Tuning a helical minibinder against bacterial adenylate kinase

Target, bacterial adenylate kinase: MERIVVIGTSCSGKTTFAREFAKILDIEHIELDALYWEPNWKVRDSEQFKSLVESRTNKARWIVDGNYSMVRDILWLRATTIIWLNYAFPIVLYRAIVRSFKRSMTKEVLFSGNQESFRRSFLSKESIILWVINTHSENRRRYSSLLSSASAKLIEFKTTNETKKFLKNLML

Starting minibinder: GPDFKKAYEVMESTLKIVEIVAKLLPNVPVFKELANIFKKYMKKAKKVETDEQFYKMLSEMYKDFDEAEEKLQEWVDKQ

Predicted complex (target, then binder):
């Protein structure tokens, strides 16, 4: 496994997994969201984004997490392995609620305390949960379709225990 | 330091969402357990007086979330 793409919903833990895997393999971890967004939630220019992904992944070993269609041809042709975090709906929903709570606690309680900030964070929390409810089965179907034509080796984890066991076995 | 009143409010608003989810998905036991976790820590949050007590409480709460997620995974595996 030399060039790895990790995909999954935003609440799947793909970034945490990719970071841990990169540490075990001693290779660079590239978070696509960090390349896609500029400061102040500004979307990076599309050609600039493609150029950054191209240059950062034009080497023998890397781990990327994320799935942006505009760079999929670059990444999926170069990848030796695609890892799909494909957890069941109740797990994804549970994670979305807990992560939304943790985000609110960090931003509003530990670093802010502003009433306006609290209200906005709470509404954002509901939006994420509704998004997960509305999009989970469509995302699984879409990923399954895209992966059926990929040339890279596919590793699918349907449970968090499979994911943890995979990482543990690599450290042996 | 952390705003203890705001922390209680964030817990309370999240509990309201969790209670709705538990009613919509009554056959998935973790959401009732999650509601109980929020109720437990809302009671503890009322008694927090220092930043150290708050961080300890939050660490325990997050551990409870991890344990509930493990139970959920075991339940899912049996379906």
């Amino acid at each position: 496994m030399e060039r790895i793409v990790v995909i999954g919903t935003s609440c799947s833990g793909k970034t945490t997994f990719a970071r841990e895997f990169a540490k075990i393999l001693d290779i660079e971890h590239i978070e696509l969201d960090a390349l896609y967004w500029e400061p102040n939630w500004k979307v990076r220019d599309s050609e600039q984004f493609k150029s950054l992904v191209e240059s950062r992944t034009n080497k023998a070993r890397w781990i990327v997490d994320g799935n942006y269609s505009m760079v999929r041809d670059i990444l999926w042709l170069r990848a030796t392995t695609i890892i799909w975090l494909n957890y069941a709906f109740p797990i994804v929903l549970y994670r979305a609620i807990v992560r939304s709570f943790k985000r609110s606690m960090t931003k509003e309680v530990l670093f802010s305390g502003n009433q306006e900030s609290f209200r906005r964070s709470f509404l954002s929390k509901e939006s994420i949960i509704l998004w997960v409810i509305n999009t989970h089965s469509e995302n699984r179907r879409r990923y399954s379709s895209l992966l059926s034509s990929a040339s890279a080796k596919l590793i699918e984890f349907k449970t968090t225990n499979e994911t943890k066991k995979f990482l543990k076995n690599l450290m042996l | 330091g952390p705003d203890f009143k705001k922390a209680y409010e964030v817990m309370e608003s999240t509990l309201k969402i969790v209670e709705i989810v538990a009613k919509l998905l009554p056959n998935v036991p973790v959401f009732k357990e999650l509601a109980n976790i929020f109720k437990k820590y809302m009671k503890k949050a009322k008694k927090v007086e220092t930043d150290e007590q708050f961080y300890k409480m939050l660490s325990e709460m997050y551990k409870d979330f991890d344990e509930a997620e493990e139970k959920l995974q075991e339940w899912v595996d049996k379906q």

The site centres on a largely hydrophobic helical face of the target, including Pro90, Ile91, Tyr94, Ile97, Val98, Phe101 and Met105. Target Val109 and Leu110 lie toward one end, and the polar Thr159 and Thr160 toward the other. The binder's three helices lie across this surface. Residues numbered up to 79 here are the binder's, and all higher numbers are the target's.

Every structure and binding effect described is computed rather than measured. Each design adds substitutions to the current lead, initially the starting sequence, and is compared with it.

Design 1. Carrying p.Val10Ile/p.Ile17Leu/p.Gln73Met, the binder is predicted to bind about as well as the starting sequence. On the first helix, the larger Ile10 adds target Ser104 and Glu108 to its neighbours, while Leu17 keeps the old contacts. On the third, Met73 lacks glutamine's amide and loses the hydrogen bond to the target's Thr160 backbone. Gains and losses may cancel, and nothing is kept.

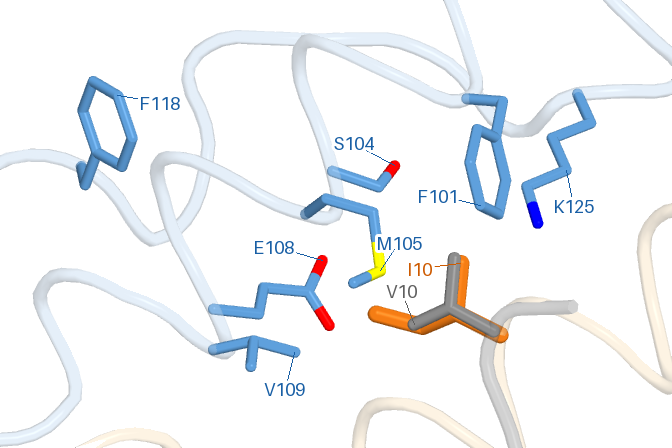
Position 10 in p.Val10Ile, with the old side chain gray, the new one orange, and target residues including Phe101, Ser104, Met105 and Glu108 blue. Only one of the repeated predictions is pictured each time, with dashes for its possible hydrogen bonds; the discussion ignores those that don't recur across predictions.

Design 2. The pair p.Glu69Gly/p.Gln73Asn seems, in the model, to help binding. Gly69 gives up a salt bridge to target Arg95 and most contact with Tyr94. The shorter Asn73 still hydrogen-bonds to target Thr160 but leaves Ile91 and Thr159. Binder Phe31 gains target Pro90, yet these mostly reduced contacts do not explain the gain. This becomes the current lead.

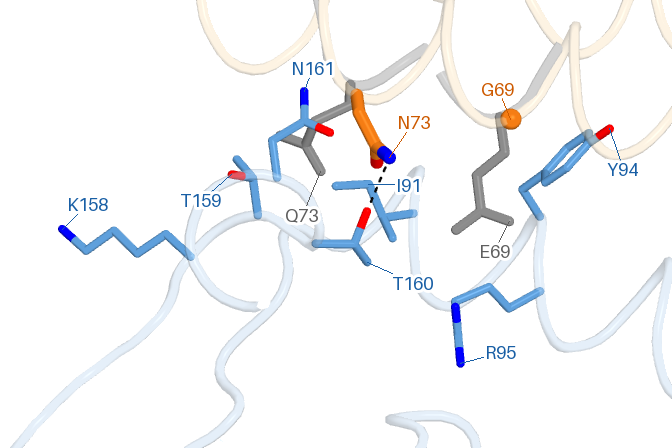
The p.Glu69Gly/p.Gln73Asn substitutions beside target Tyr94, Arg95 and Thr160.

Design 3. In silico, p.Phe54Gln/p.Ala68Lys should not alter affinity appreciably. Both sit on the third helix. Gln54 only grazes target Val109, where phenylalanine rested, and Lys68 is as marginal to Tyr94 as alanine was. The binder's N-terminus also loses its hold on Val109 and Leu110, suggesting that this edge contributes little. The lead stays.

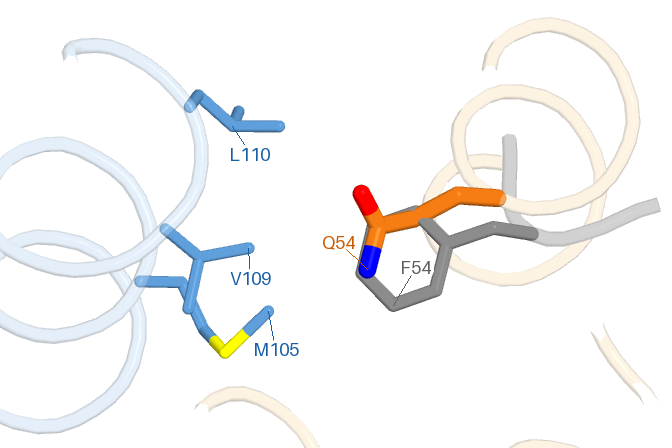
The p.Phe54Gln substitution near target Met105, Val109 and Leu110.

Design 4. With p.Pro2Val/p.Phe65Ile/p.Asn73Gln/p.Glu74Arg, the binder is predicted to be weaker than the current lead. Val2 loosens from target Leu110, and Arg74 finds no stable partner. Gln73 regains Ile91 and Thr159, while Ile65 still meets Val98 and Phe101. Contacts alone give no clear cause, though β-branched isoleucine may suit the third helix less well than phenylalanine. All four are dropped.

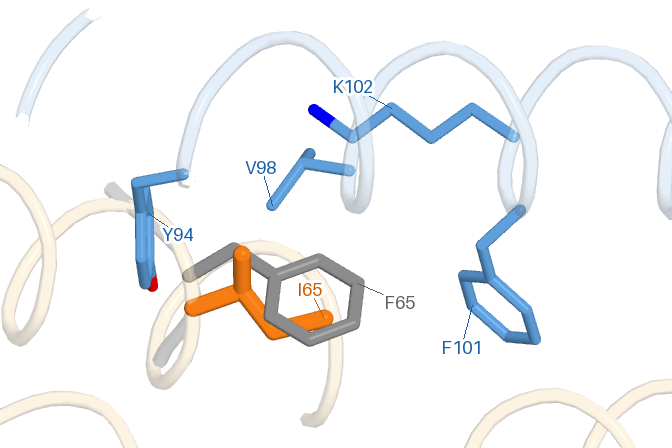
The p.Phe65Ile substitution against target Tyr94, Val98 and Phe101.

Design 5. The set p.Ala7Ile/p.Val10Glu/p.Ala68Thr/p.Leu72Phe seems not to matter for predicted binding. Ile7 keeps target Met105 but loses Val109. Glu10 trades contact with Phe101 for a salt bridge to target Lys125, perhaps offset by repulsion from nearby Glu108. Thr68 settles against Tyr94, and Phe72 covers the same hydrophobic patch as leucine. The lead is unchanged.

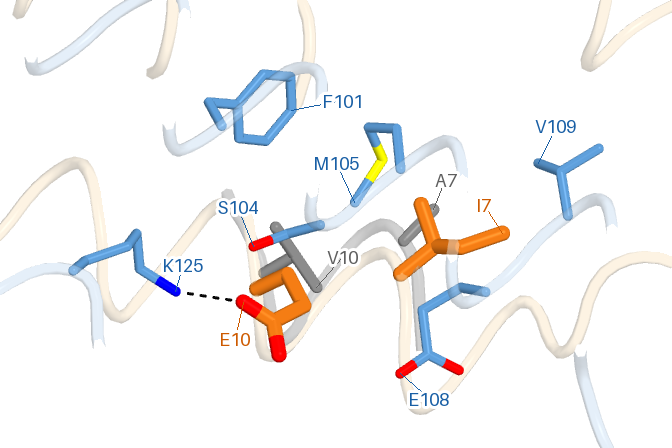
The p.Ala7Ile/p.Val10Glu substitutions near target Met105, Glu108 and Lys125.

Design 6. In silico, p.Val28Pro/p.Phe31Trp should leave affinity about where it is. Pro28, in a binder loop, touches target Pro90 as valine did. On the second helix, Trp31 meets the same Pro90, Leu93, Tyr94 and Ile97 as phenylalanine. The patch apparently accepts a larger ring without rewarding it, and neither substitution is kept.

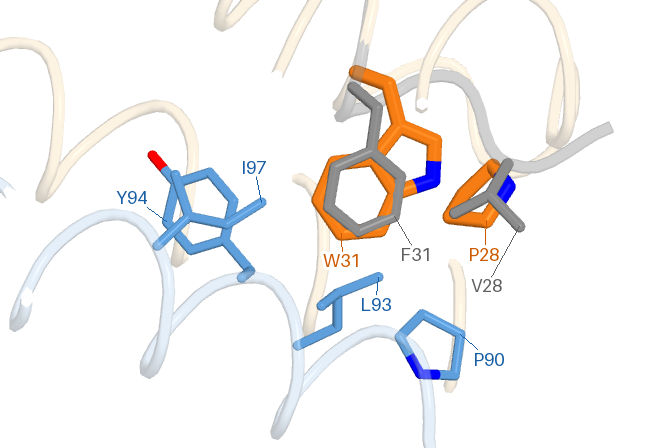
The p.Val28Pro/p.Phe31Trp substitutions against target Pro90, Leu93, Tyr94 and Ile97.

Design 7. Carrying p.Leu25Lys/p.Phe38Asn, the binder is probably no different from the current lead in modelled strength. In the loop, Lys25 lies against target Phe89, which leucine only brushed; lysine's long hydrocarbon stem can serve as a greasy surface. On the second helix, Asn38 largely withdraws from Phe101, which other binder residues still cover. The lead stands.

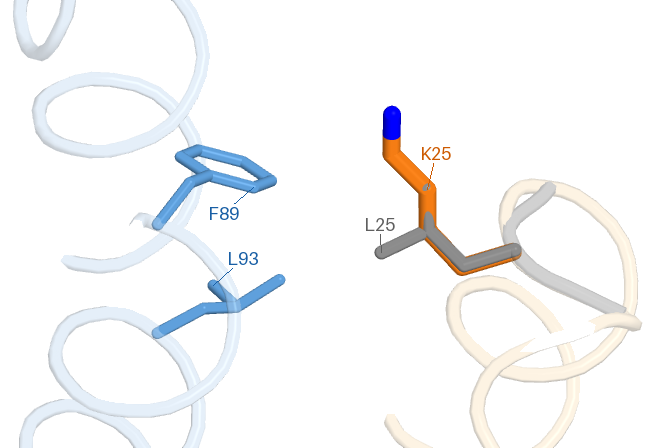
The p.Leu25Lys substitution beside target Phe89 and Leu93.

Design 8. The combination p.Met11Pro/p.Val28Ala/p.Tyr55Phe/p.Glu70Leu seems to hurt predicted binding severely. Pro11 still touches target Phe101, but proline lacks the backbone NH a helix needs and may distort the first helix; neighbouring Val10 loses Phe101. Ala28 leaves target Pro90, Phe55 leaves Leu110, and Leu70 forfeits a salt bridge to Lys164. Any of these could contribute, and all are discarded.

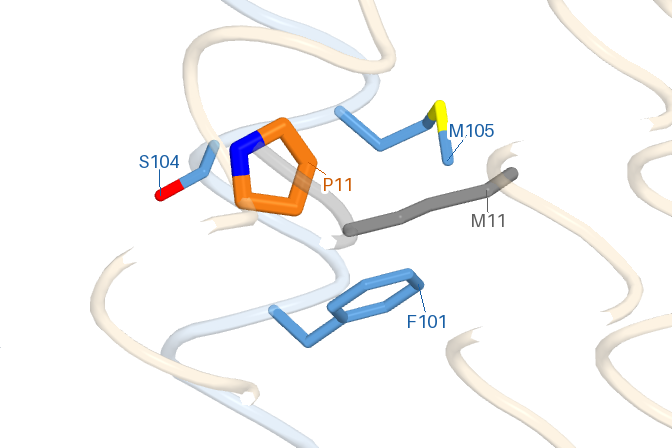
The p.Met11Pro substitution near target Phe101, Ser104 and Met105.

Design 9. In silico, p.Ser13Glu/p.Asn73Arg should lower affinity for the target. On the first helix, Glu13 loses serine's hydrogen bond to target Lys125 and forms no lasting replacement. Arg73 still hydrogen-bonds to Thr160 but brings positive charge close to target Lys164. The lost bond and the repulsion are both plausible costs, and the lead is retained.

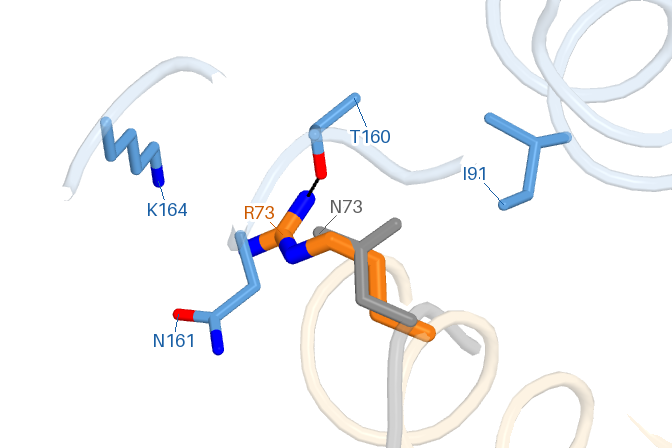
The p.Asn73Arg substitution near target Thr160, Asn161 and Lys164.

Design 10. With p.Met11Leu/p.Leu34Met, the binder is expected to match the current lead. Leu11 takes over methionine's contact with target Phe101. The flexible Met34, on the second helix, reaches beyond Tyr94 to Ile97 and Val98. These swaps preserve hydrophobic character, but touching more residues brings no evident benefit, so neither is carried forward.

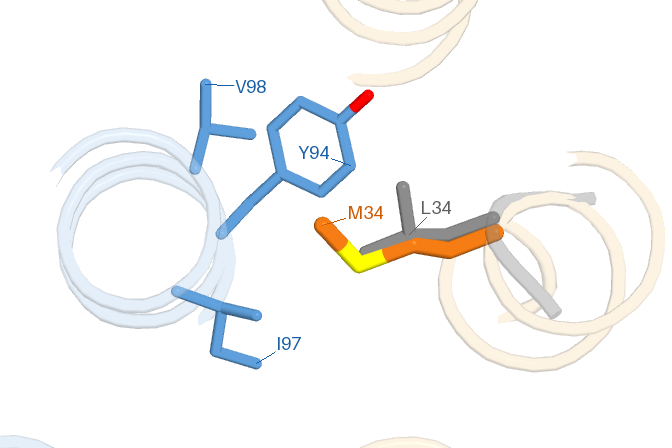
The p.Leu34Met substitution against target Tyr94, Ile97 and Val98.

Design 11. The set p.Ile17Thr/p.Phe54Asn/p.Gly69Glu/p.Asp77Glu seems to help binding in the model. Thr17 eases away from target Ile129, and Asn54 leaves Val109. Glu69 restores the Arg95 salt bridge and Tyr94 contact, and should stabilise a helix better than glycine. The longer Glu77 hydrogen-bonds to target Thr159, despite nearby Glu162, while Asn73 gains Ile91 and the Thr160 backbone. Firmer anchoring of the third helix may explain the gain. All four enter the current lead.

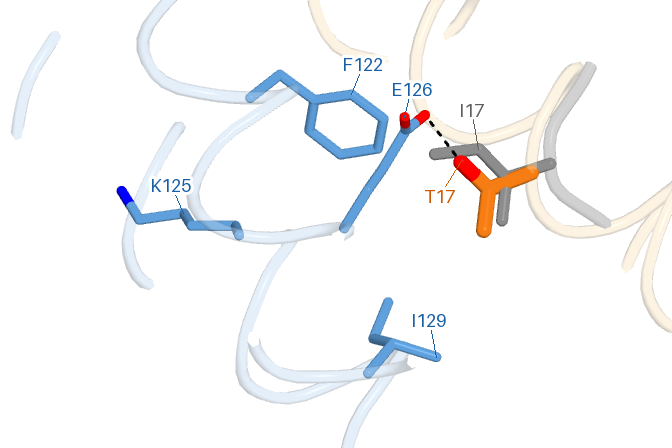
The p.Ile17Thr substitution near target Lys125, Glu126 and Ile129.

Design 12. In silico, p.Val21Ala/p.Val30Ser/p.Glu74Asn should raise affinity for the target. Ala21 and Ser30, on the first and second helices, retreat from target Leu93 and Tyr94 respectively. Meanwhile binder Thr17 gains Ile97, and Leu25 gains Phe89 and Pro90, so smaller side chains may let their neighbours settle closer. Asn74 hydrogen-bonds to target Asn161, which glutamate hardly reached. The three together become the current lead.

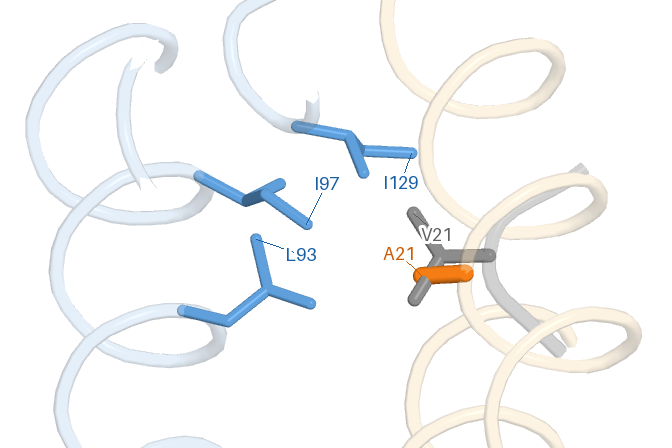
The p.Val21Ala substitution near target Leu93, Ile97 and Ile129.

Design 13. Carrying p.Leu25Asn/p.Met61Phe/p.Ala68Gly/p.Asn73Glu, the binder is predicted to be weaker than the current lead. Polar Asn25 gives up close contact with target Phe89 and Pro90. Gly68 pulls back from Tyr94 and may loosen the third helix. Phe61 and Glu73 keep their predecessors' contacts, though Glu73 adds a charge. No single cause is isolated, and the set is dropped.

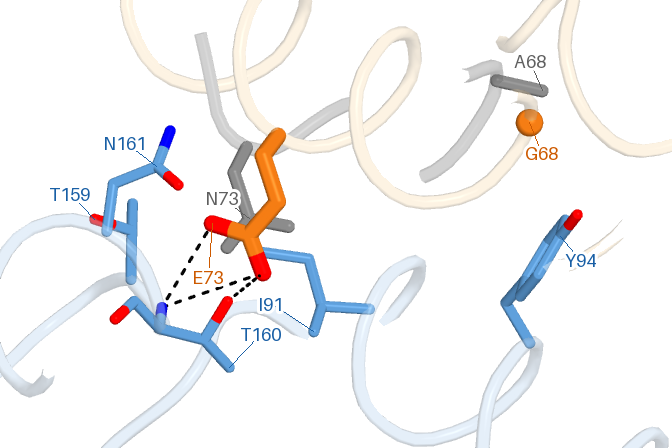
The p.Ala68Gly/p.Asn73Glu substitutions near target Ile91, Tyr94, Thr159 and Thr160.

Design 14. The trio p.Met11Phe/p.Leu25Ser/p.Phe65Leu seems to make little difference to computed binding. Phe11 spans target Phe101 and Met105, perhaps compensating as Leu65 keeps Val98 but loses Phe101. Ser25 also surrenders leucine's loop contacts, which cautions against blaming their loss alone for design 13. The lead holds.

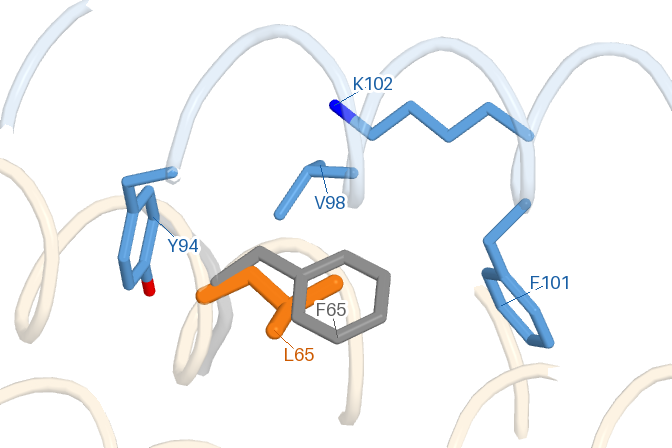
The p.Phe65Leu substitution beside target Tyr94, Val98 and Phe101.

Design 15. In silico, p.Ser13Glu/p.Leu72Val/p.Val76Ile should lower affinity. Glu13 merely skims target Phe118, where serine had no stable contact. Val72 keeps Pro90, Ile91 and Tyr94 as neighbours, but being shorter and β-branched may fill that patch less well. Ile76 exchanges target Thr159 for Ala88, and binder Asn73 also loses Thr159, possibly weakening this end of the interface. None is kept.

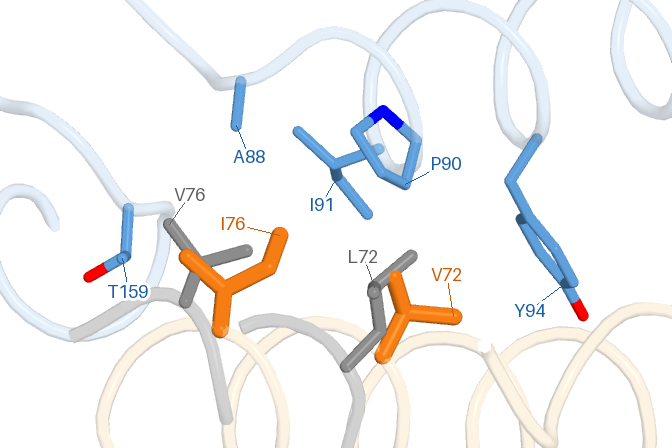
The p.Leu72Val/p.Val76Ile substitutions near target Ala88, Pro90, Ile91, Tyr94 and Thr159.

The best overall is design 12, which carries p.Ile17Thr/p.Val21Ala/p.Val30Ser/p.Phe54Asn/p.Gln73Asn/p.Glu74Asn/p.Asp77Glu relative to the start. It is predicted to bind far better than the starting minibinder, with a confidently modelled interface.

Final minibinder: GPDFKKAYEVMESTLKTVEIAAKLLPNVPSFKELANIFKKYMKKAKKVETDEQNYKMLSEMYKDFDEAEEKLNNWVEKQ

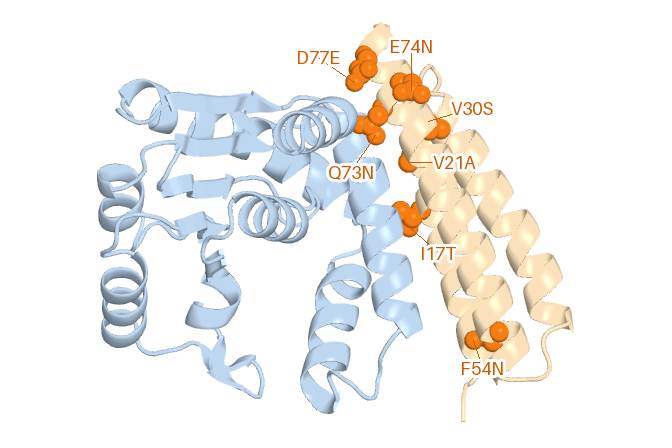
The final complex, with the target pale blue, the binder pale orange, and side chains that differ from the start as orange spheres.

The predictions favor broad hydrophobic cover of the target's helical face. Binder Val10, Met11, Met61, Tyr62 and Phe65 gather around target Phe101, while Phe31, Leu34 and Leu72 surround Tyr94 and its neighbours. Several of these positions tolerate other hydrophobic side chains, but extra bulk shows no clear reward. Smaller residues at 17, 21 and 30 accompany gains, and contact with target Val109 and Leu110 appears dispensable.

Along the binder's third helix, the predictions favor polar anchors: Glu69 against target Arg95, and Asn73, Asn74 and Glu77 hydrogen-bonding to Thr159, Thr160 and Asn161, with Val76 resting on Ile91.

They disfavor designs with proline at binder position 11, glutamate at 13, a charge at 73, glycine at 68, or β-branched residues at 65 or 72. Every substitution is tried in company, so these preferences are inferences from combinations.